User: How does a nanobody grip a site where greasy side chains lie among charged ones, and exposed backbone at a helix end and a strand edge needs hydrogen-bond partners? The target is a DUF6894 domain-containing protein from Alphaproteobacteria.

Target: MNRFYFHIVDGQFVRDEEGQEFPGLEEAKAEAIAAARSIMREAIWAGRLPLNEGIQITDGNGTVLMTVPFRDAITIEE

Starting nanobody: QWQLVESGGGLVQAGGSLRLSCTASGFSVSDNWVGWYRQTAGNEREWVAWISVAGNIDYADSVKGRFTISRDNAKNTVYLQMNSLKPEDTAVYYCAALVYNPDTPILRIYWGQGTPVTVSS

Predicted complex (target, then binder):
Amino acid sequence: MNRFYFHIVDGQFVRDEEGQEFPGLEEAKAEAIAAARSIMREAIWAGRLPLNEGIQITDGNGTVLMTVPFRDAITIEE
Amino acid sequence: QWQLVESGGGLVQAGGSLRLSCTASGFSVSDNWVGWYRQTAGNEREWVAWISVAGNIDYADSVKGRFTISRDNAKNTVYLQMNSLKPEDTAVYYCAALVYNPDTPILRIYWGQGTPVTVSS
Repeated sequence: MNRFYFHIVDGQFVRDEEGQEFPGLEEAKAEAIAAARSIMREAIWAGRLPLNEGIQITDGNGTVLMTVPFRDAITIEE
Repeated sequence: QWQLVESGGGLVQAGGSLRLSCTASGFSVSDNWVGWYRQTAGNEREWVAWISVAGNIDYADSVKGRFTISRDNAKNTVYLQMNSLKPEDTAVYYCAALVYNPDTPILRIYWGQGTPVTVSS
């Protein structure tokens, strides 16, 4: 188990100071995708469409492991 | 299956009023972001107003103070009350909905067929 931190970036910045433990990055990525989808629901309910924002995953040393853009967590259709 | 139908357009003299209606079927206007757009010949659609799920409302600067968007959940309908109409408001008015399902996760944009509004001097 390693501790991962999930920051909102690229529009607003919201630091995750608590973190959460997962077996590895694959599991942390799945959580970030789920969180992005939930954040998009709340944003759309409030009248925002923050497609340029995302979740940045870091380790305990602050090393950036990956970033999940909100636009990549959902599908847009017309 | 999921549809938006606009109504209420017509011919009105400058300074007059019209109320447009956008009735949804297949989904609820209370669960989705709904907006109004308008289009003149040869131009792209211009945003006019929207109402969020939470009830937050915003307007284009060109219509602020003259147009009011509202929602009637029992009738599954969004309205655009247009007052102090000007010839520049002449356009085809379209209703649009943003429908988001976080489980699929698809954000889909639906458009109505449009209702023409003509404001004569």

Expert: It must cover nonpolar surface while replacing the hydrogen bonds that water supplies. Every structure and outcome here is computed, with binding predicted from a modelled interface rather than measured. Numbering is sequential along each chain, not an antibody scheme. Each variant is built on and compared with the incumbent, the best design so far.

User: What does L107H do in CDR3?

Expert: L107 rests against target I74 and I76 and pairs its backbone with T75 and E77. The swap is predicted to be deleterious, with no reliable pose. A polar ring probably suits those isoleucines less well.

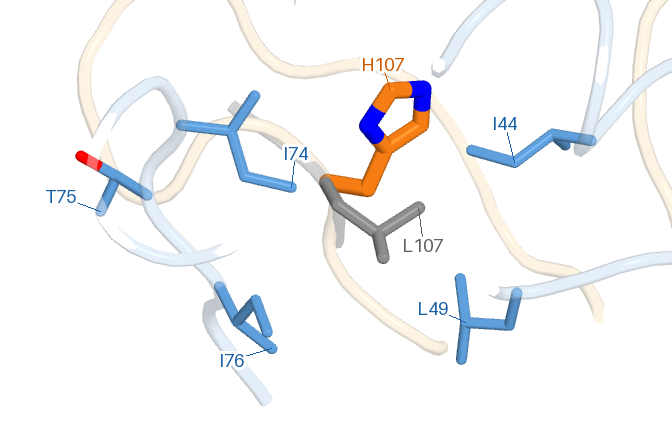
L107H is overlaid on the earlier pose near target I74 and I76, with the old side chain gray, the new one orange and target residues blue. These views use one predicted model apiece and draw its polar contacts as dashes; the description keeps to bonds found in a majority of the models.

User: And S52A with I109T?

Expert: In CDR2, S52 hydrogen-bonds to the target's W45 backbone and touches A46. In CDR3, I109 pairs with target E77 and touches E78. The modelled interface deteriorates. Its geometry is uncertain, and neither swap can be blamed alone.

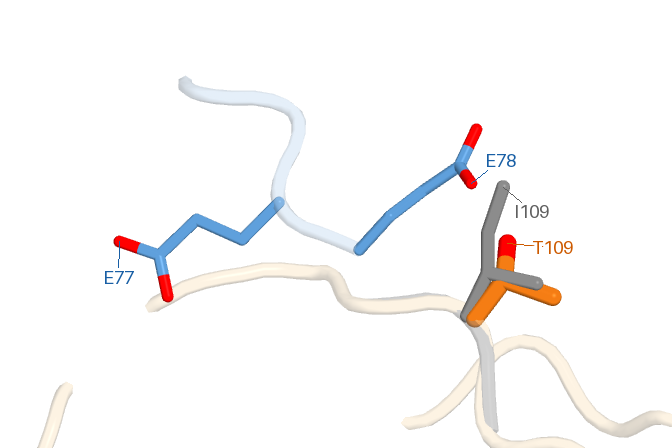
I109T is overlaid on the earlier pose beside target E77 and E78.

User: What about I106H?

Expert: I106, in CDR3, lies against target E77. This variant is predicted to bind more weakly. No dependable pose emerges, and the original contact does not explain the loss.

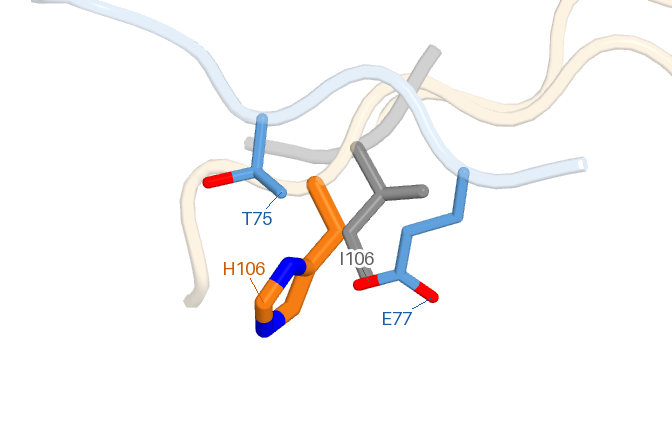
I106H appears beside target T75 and E77.

User: How do D31L and S52R fare together?

Expert: D31, in CDR1, has no steady contact, while S52 bonds to the backbone of target W45. The pair is predicted to be deleterious, and its placement is unresolved. Arginine may fit the helix end poorly, but its effect is not isolated.

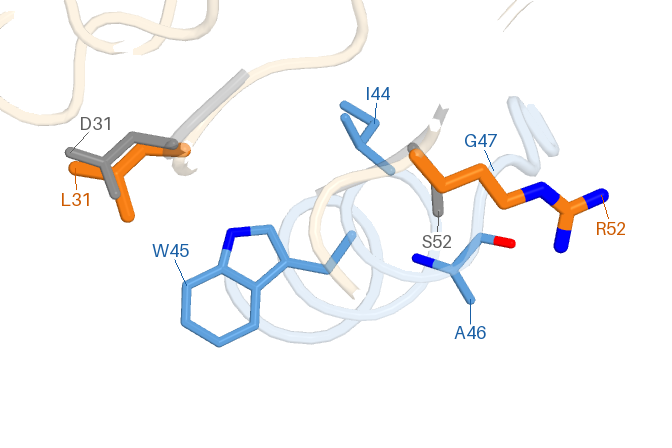
S52R and D31L are superposed on the earlier pose near target W45 and A46.

User: What happens with A54F?

Expert: A54, in CDR2, touches target W45 and shares a backbone hydrogen bond with it. The swap is predicted to be neutral, so the incumbent stays. F54 still touches W45, but binder positions 52, 53 and 54 lose their bonds to it. Framework W111 gains a bond to target E78, perhaps compensating.

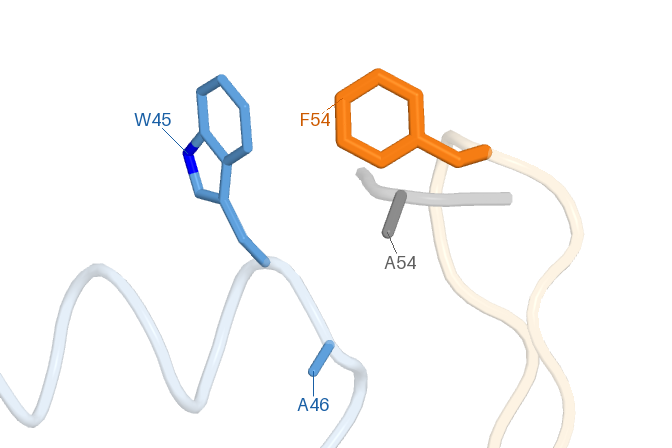
A54F is shown with target W45 and A46.

User: And S52Y?

Expert: This replaces the serine that bonds to target W45 and touches A46. The modelled interface improves greatly, making this variant the incumbent. Y52 lies against target G47, and binder W33 gains a bond to the I44 backbone. Meanwhile V53 loses its bond to target W45, and I109 its hold on E77 and E78. Ring packing over the exposed glycine, with the new W33 bond, may outweigh those losses.

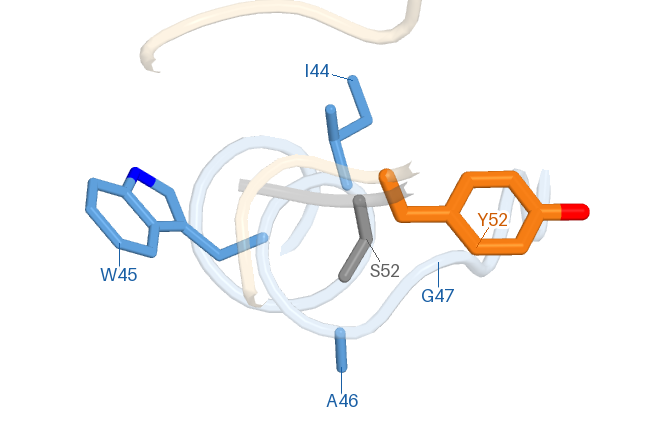
S52Y is shown with target I44 through G47.

User: What about Y100D with I106L?

Expert: Y100, in CDR3, bonds to the target's R37 backbone and nestles among M40, R41, I44 and I74; I106 touches target E77. Predicted binding is much weaker, with no trustworthy pose. Aspartate plausibly leaves a nonpolar patch uncovered, though I106L may contribute.

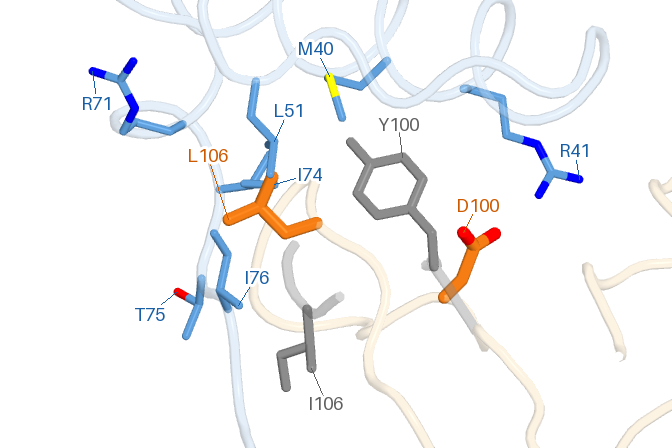
Y100D and I106L are overlaid on the earlier pose near target M40, R41 and I74.

User: How does I109N fare?

Expert: In this incumbent, I109 only grazes target E77. The swap is predicted to be strongly deleterious, and the pose is uncertain. So faint a contact cannot explain that; perhaps isoleucine helps keep CDR3 extended.

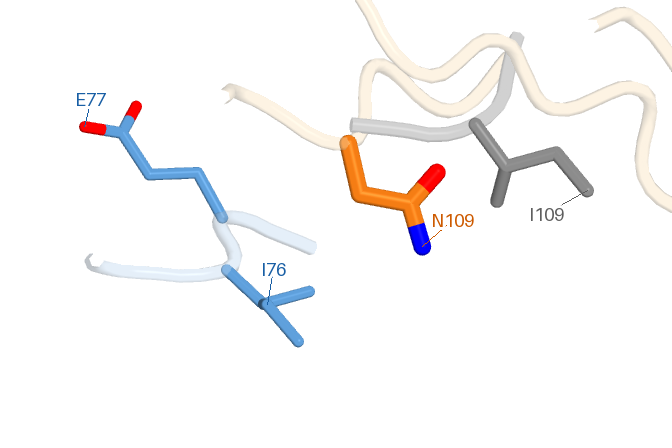
I109N appears beside target I76 and E77.

User: And L107F?

Expert: L107 touches target I74 and pairs with T75 and E77. The modelled interface deteriorates sharply, leaving no reliable placement. Since histidine also loses here, leucine's shape may matter as well as its greasiness.

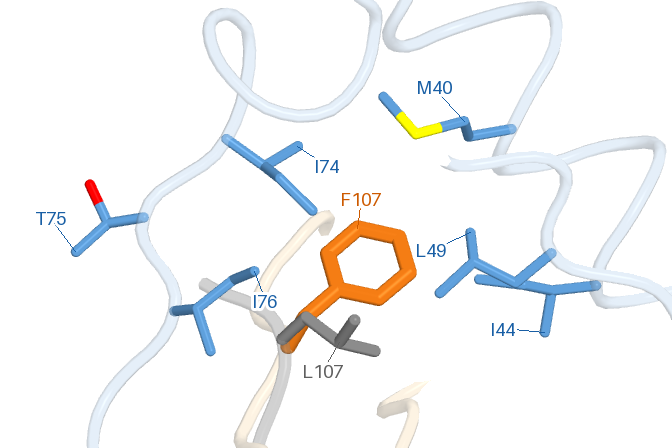
L107F is shown among target I44, L49, I74 and I76.

User: What does P102Y do?

Expert: P102, in CDR3, leans on target R41. The variant is predicted to bind far more weakly, and its contacts are unresolved. Proline may set a turn that a bulky, less constrained tyrosine cannot maintain.

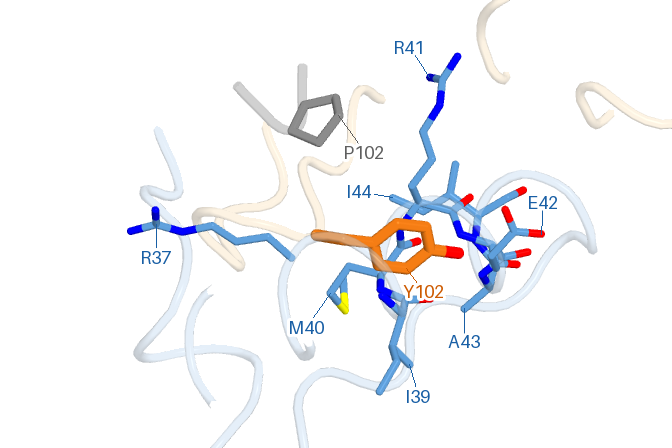
P102Y is superposed on the earlier pose near target R37 and R41.

User: And P105G?

Expert: P105, also in CDR3, touches target R37 and I74 and pairs with T75. The swap is predicted to be beneficial and joins S52Y in the incumbent. G105 gives up the packing but keeps the pairing. Binder T104 gains a backbone bond to target R37, I109 pairs with E77 again, and A54 settles against W45. Glycine's flexibility probably lets the loop align better with the target strand.

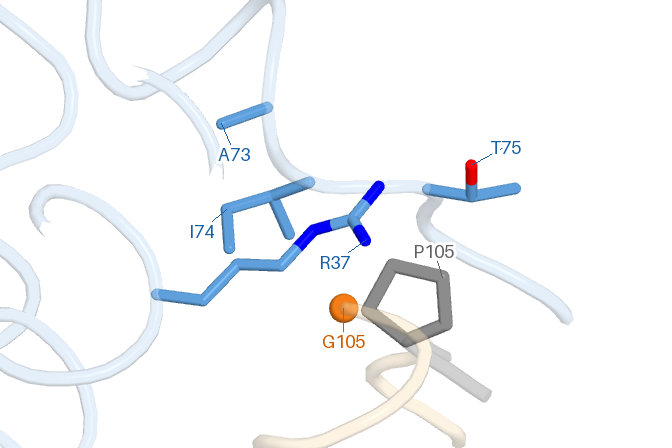
P105G appears with target R37, I74 and T75.

User: What about Y100M with I109H?

Expert: Y100 bonds to target R37 and covers the patch around M40 and I44, while I109 pairs with target E77. Together the swaps are predicted to be strongly deleterious, with no dependable pose. Lost ring packing, a disturbed strand, or both could be responsible.

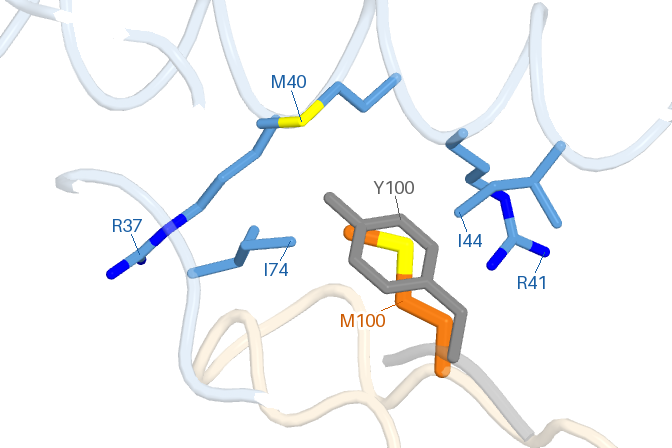
Y100M is shown among target R37, M40, R41, I44 and I74.

User: How does V53G fare?

Expert: V53, in CDR2, rests on target W45. The modelled interface deteriorates. G53 hardly reaches W45, A54 loses its backbone bond there, and binder W33 leaves target R48 and L49. Valine may help seat this tyrosine-bearing version of the loop.

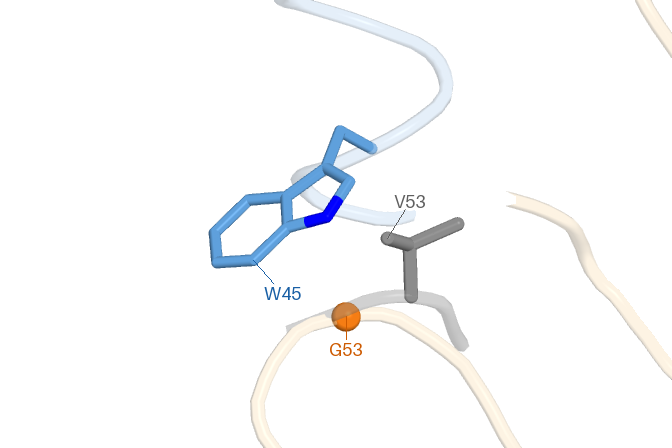
V53G appears beside target W45.

User: And P102Y combined with T104E?

Expert: P102 touches target R41, and the T104 backbone bonds to target R37. Predicted binding is far weaker, and the placement is uncertain. P102Y alone loses heavily on an earlier incumbent, so it may suffice here; glutamate offers no evident rescue despite the nearby arginines.

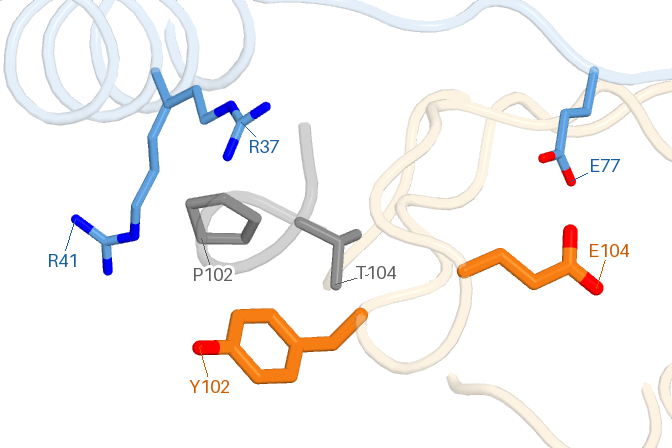
P102Y and T104E are overlaid on the earlier pose with target R37, R41 and E77.

User: What happens with W33F and Y100F?

Expert: W33, in CDR1, bonds to the target's I44 backbone and covers I44, G47, R48 and L49. Y100 bonds to the target's R37 backbone and fills the adjoining patch. The modelled interface deteriorates severely. F33 merely brushes I44 and W45, while F100 keeps its packing without the bond. Binder Y52 gains contact with target W45, but A54 and N56 lose their bonds to the helix end. Both rings' hydrogen-bond donors may matter, as may tryptophan's size, but the effects cannot be separated.

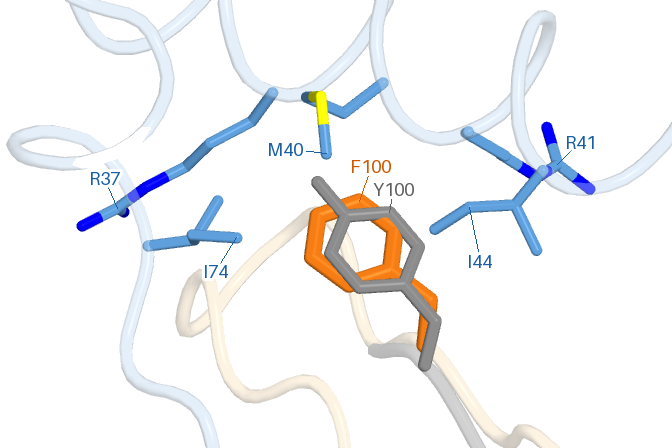
Y100F is shown among target R37, M40, R41, I44 and I74.

User: What about Y52S with V53G?

Expert: Y52 lies on target G47, and V53 on target W45. The pair is predicted to bind more tightly and becomes the incumbent, retaining P105G. S52 again bonds to W45 and touches A46, and G53 makes a backbone bond to W45. Binder L107 reaches target I44, I109 reaches I76, and W111 bonds to E78, though W33 loses its bond to I44. Since V53G loses beside tyrosine, the positions appear coupled: two small residues may let the loop hug the helix end.

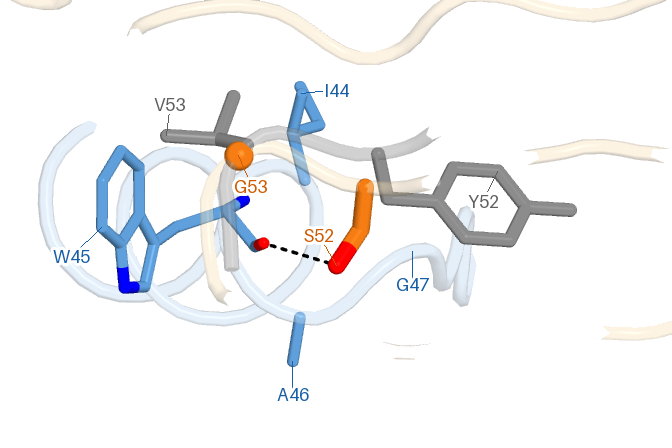
Y52S and V53G appear with target I44 through G47.

User: And S52T?

Expert: S52 holds the target's W45 backbone and touches A46. The swap is predicted to be strongly deleterious. T52 touches A46 and G47 without serine's bond. Although G53 gains a bond to target W45, I109 leaves target I76 and W111 releases E78. Threonine's branch close to the backbone may shift how the nanobody sits.

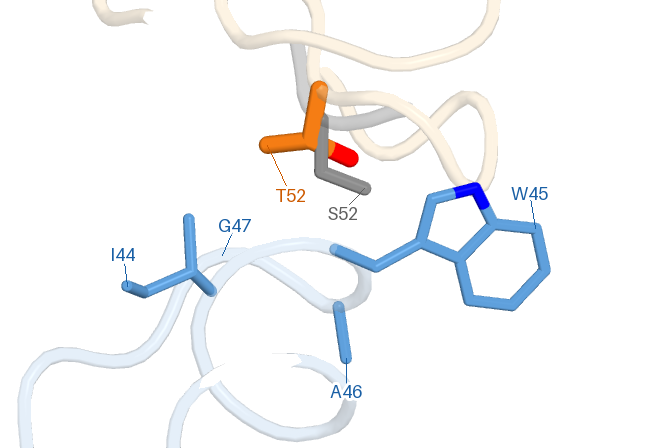
S52T is shown beside target W45, A46 and G47.

User: How do L107D and I109G fare?

Expert: L107 touches target I44 and I76, I109 touches I76 and E78, and both pair with the target strand. The variant is predicted to bind much more weakly, with no reliable pose. Charge against nonpolar surface and a floppier strand are both plausible causes.

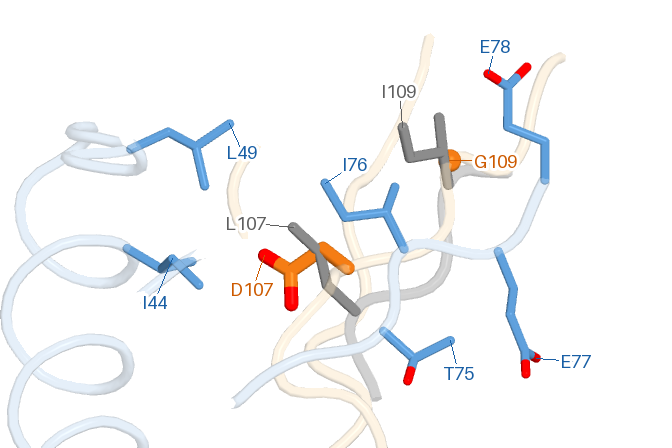
L107D and I109G are superposed on the earlier pose near target I44, I76 and E77.

User: What about D31E with S52A?

Expert: D31 only skims target W45, whereas S52 bonds to its backbone and touches A46. The modelled interface is about as good as before, so the incumbent stays. E31 remains peripheral, A52 keeps only the A46 contact, and binder N56 loses its bond to A46. Unless E31 compensates, serine's bond looks dispensable here, suggesting that threonine's problem is shape.

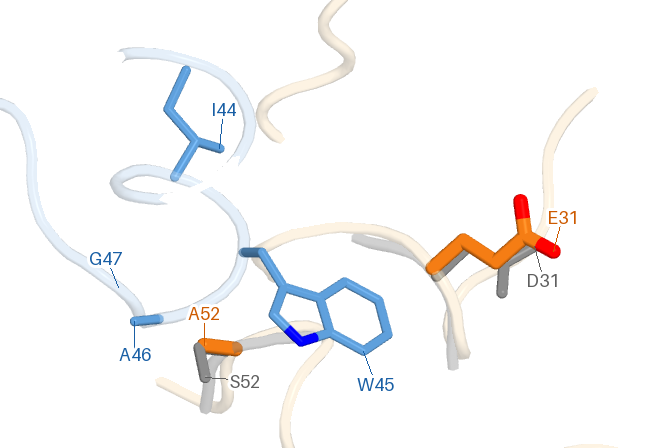
S52A and D31E appear with target I44 through G47.

User: Which design stands best overall, and what does this target want?

Expert: The best carries V53G and P105G, with serine back at position 52, and is predicted to bind far more tightly than the start, in a confidently modelled pose.

Its sequence: QWQLVESGGGLVQAGGSLRLSCTASGFSVSDNWVGWYRQTAGNEREWVAWISGAGNIDYADSVKGRFTISRDNAKNTVYLQMNSLKPEDTAVYYCAALVYNPDTGILRIYWGQGTPVTVSS

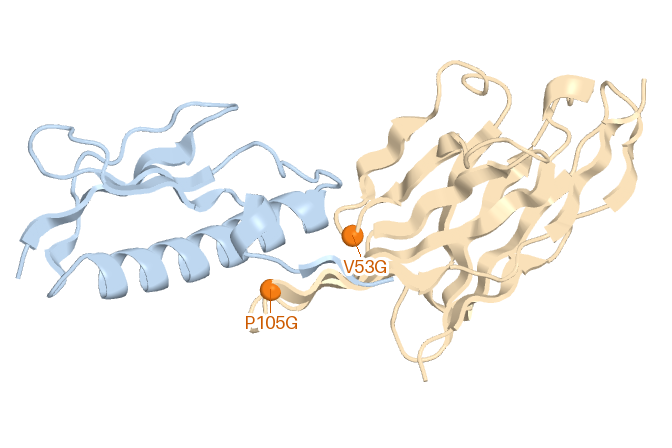
The whole complex shows the target in pale blue and the binder in pale orange, with orange spheres marking side chains that differ from the start.

The predictions favor a CDR3 that pairs its backbone with target T75 and E77 through positions 105, 107 and 109. Glycine suits 105, and aliphatic side chains suit 106, 107 and 109, while R108 forms a salt bridge with target E77. Against the target helix, they favor tyrosine at 100, covering M40 and I44 and bonding to R37, with proline at 102.

At the helix end, they favor binder W33 across target G47 to L49, and a compact CDR2 whose S52, G53, A54 and N56 bond to the backbone of target W45 and A46. Positions 52 and 53 are best chosen together, since tyrosine at 52 fares better with valine than with glycine.

They disfavor rings at 107, histidine at 106, asparagine at 109, tyrosine at 102 and threonine at 52. Replacing W33 or Y100, or putting a charge at 107, also looks costly in the predictions, though that evidence comes only from paired swaps.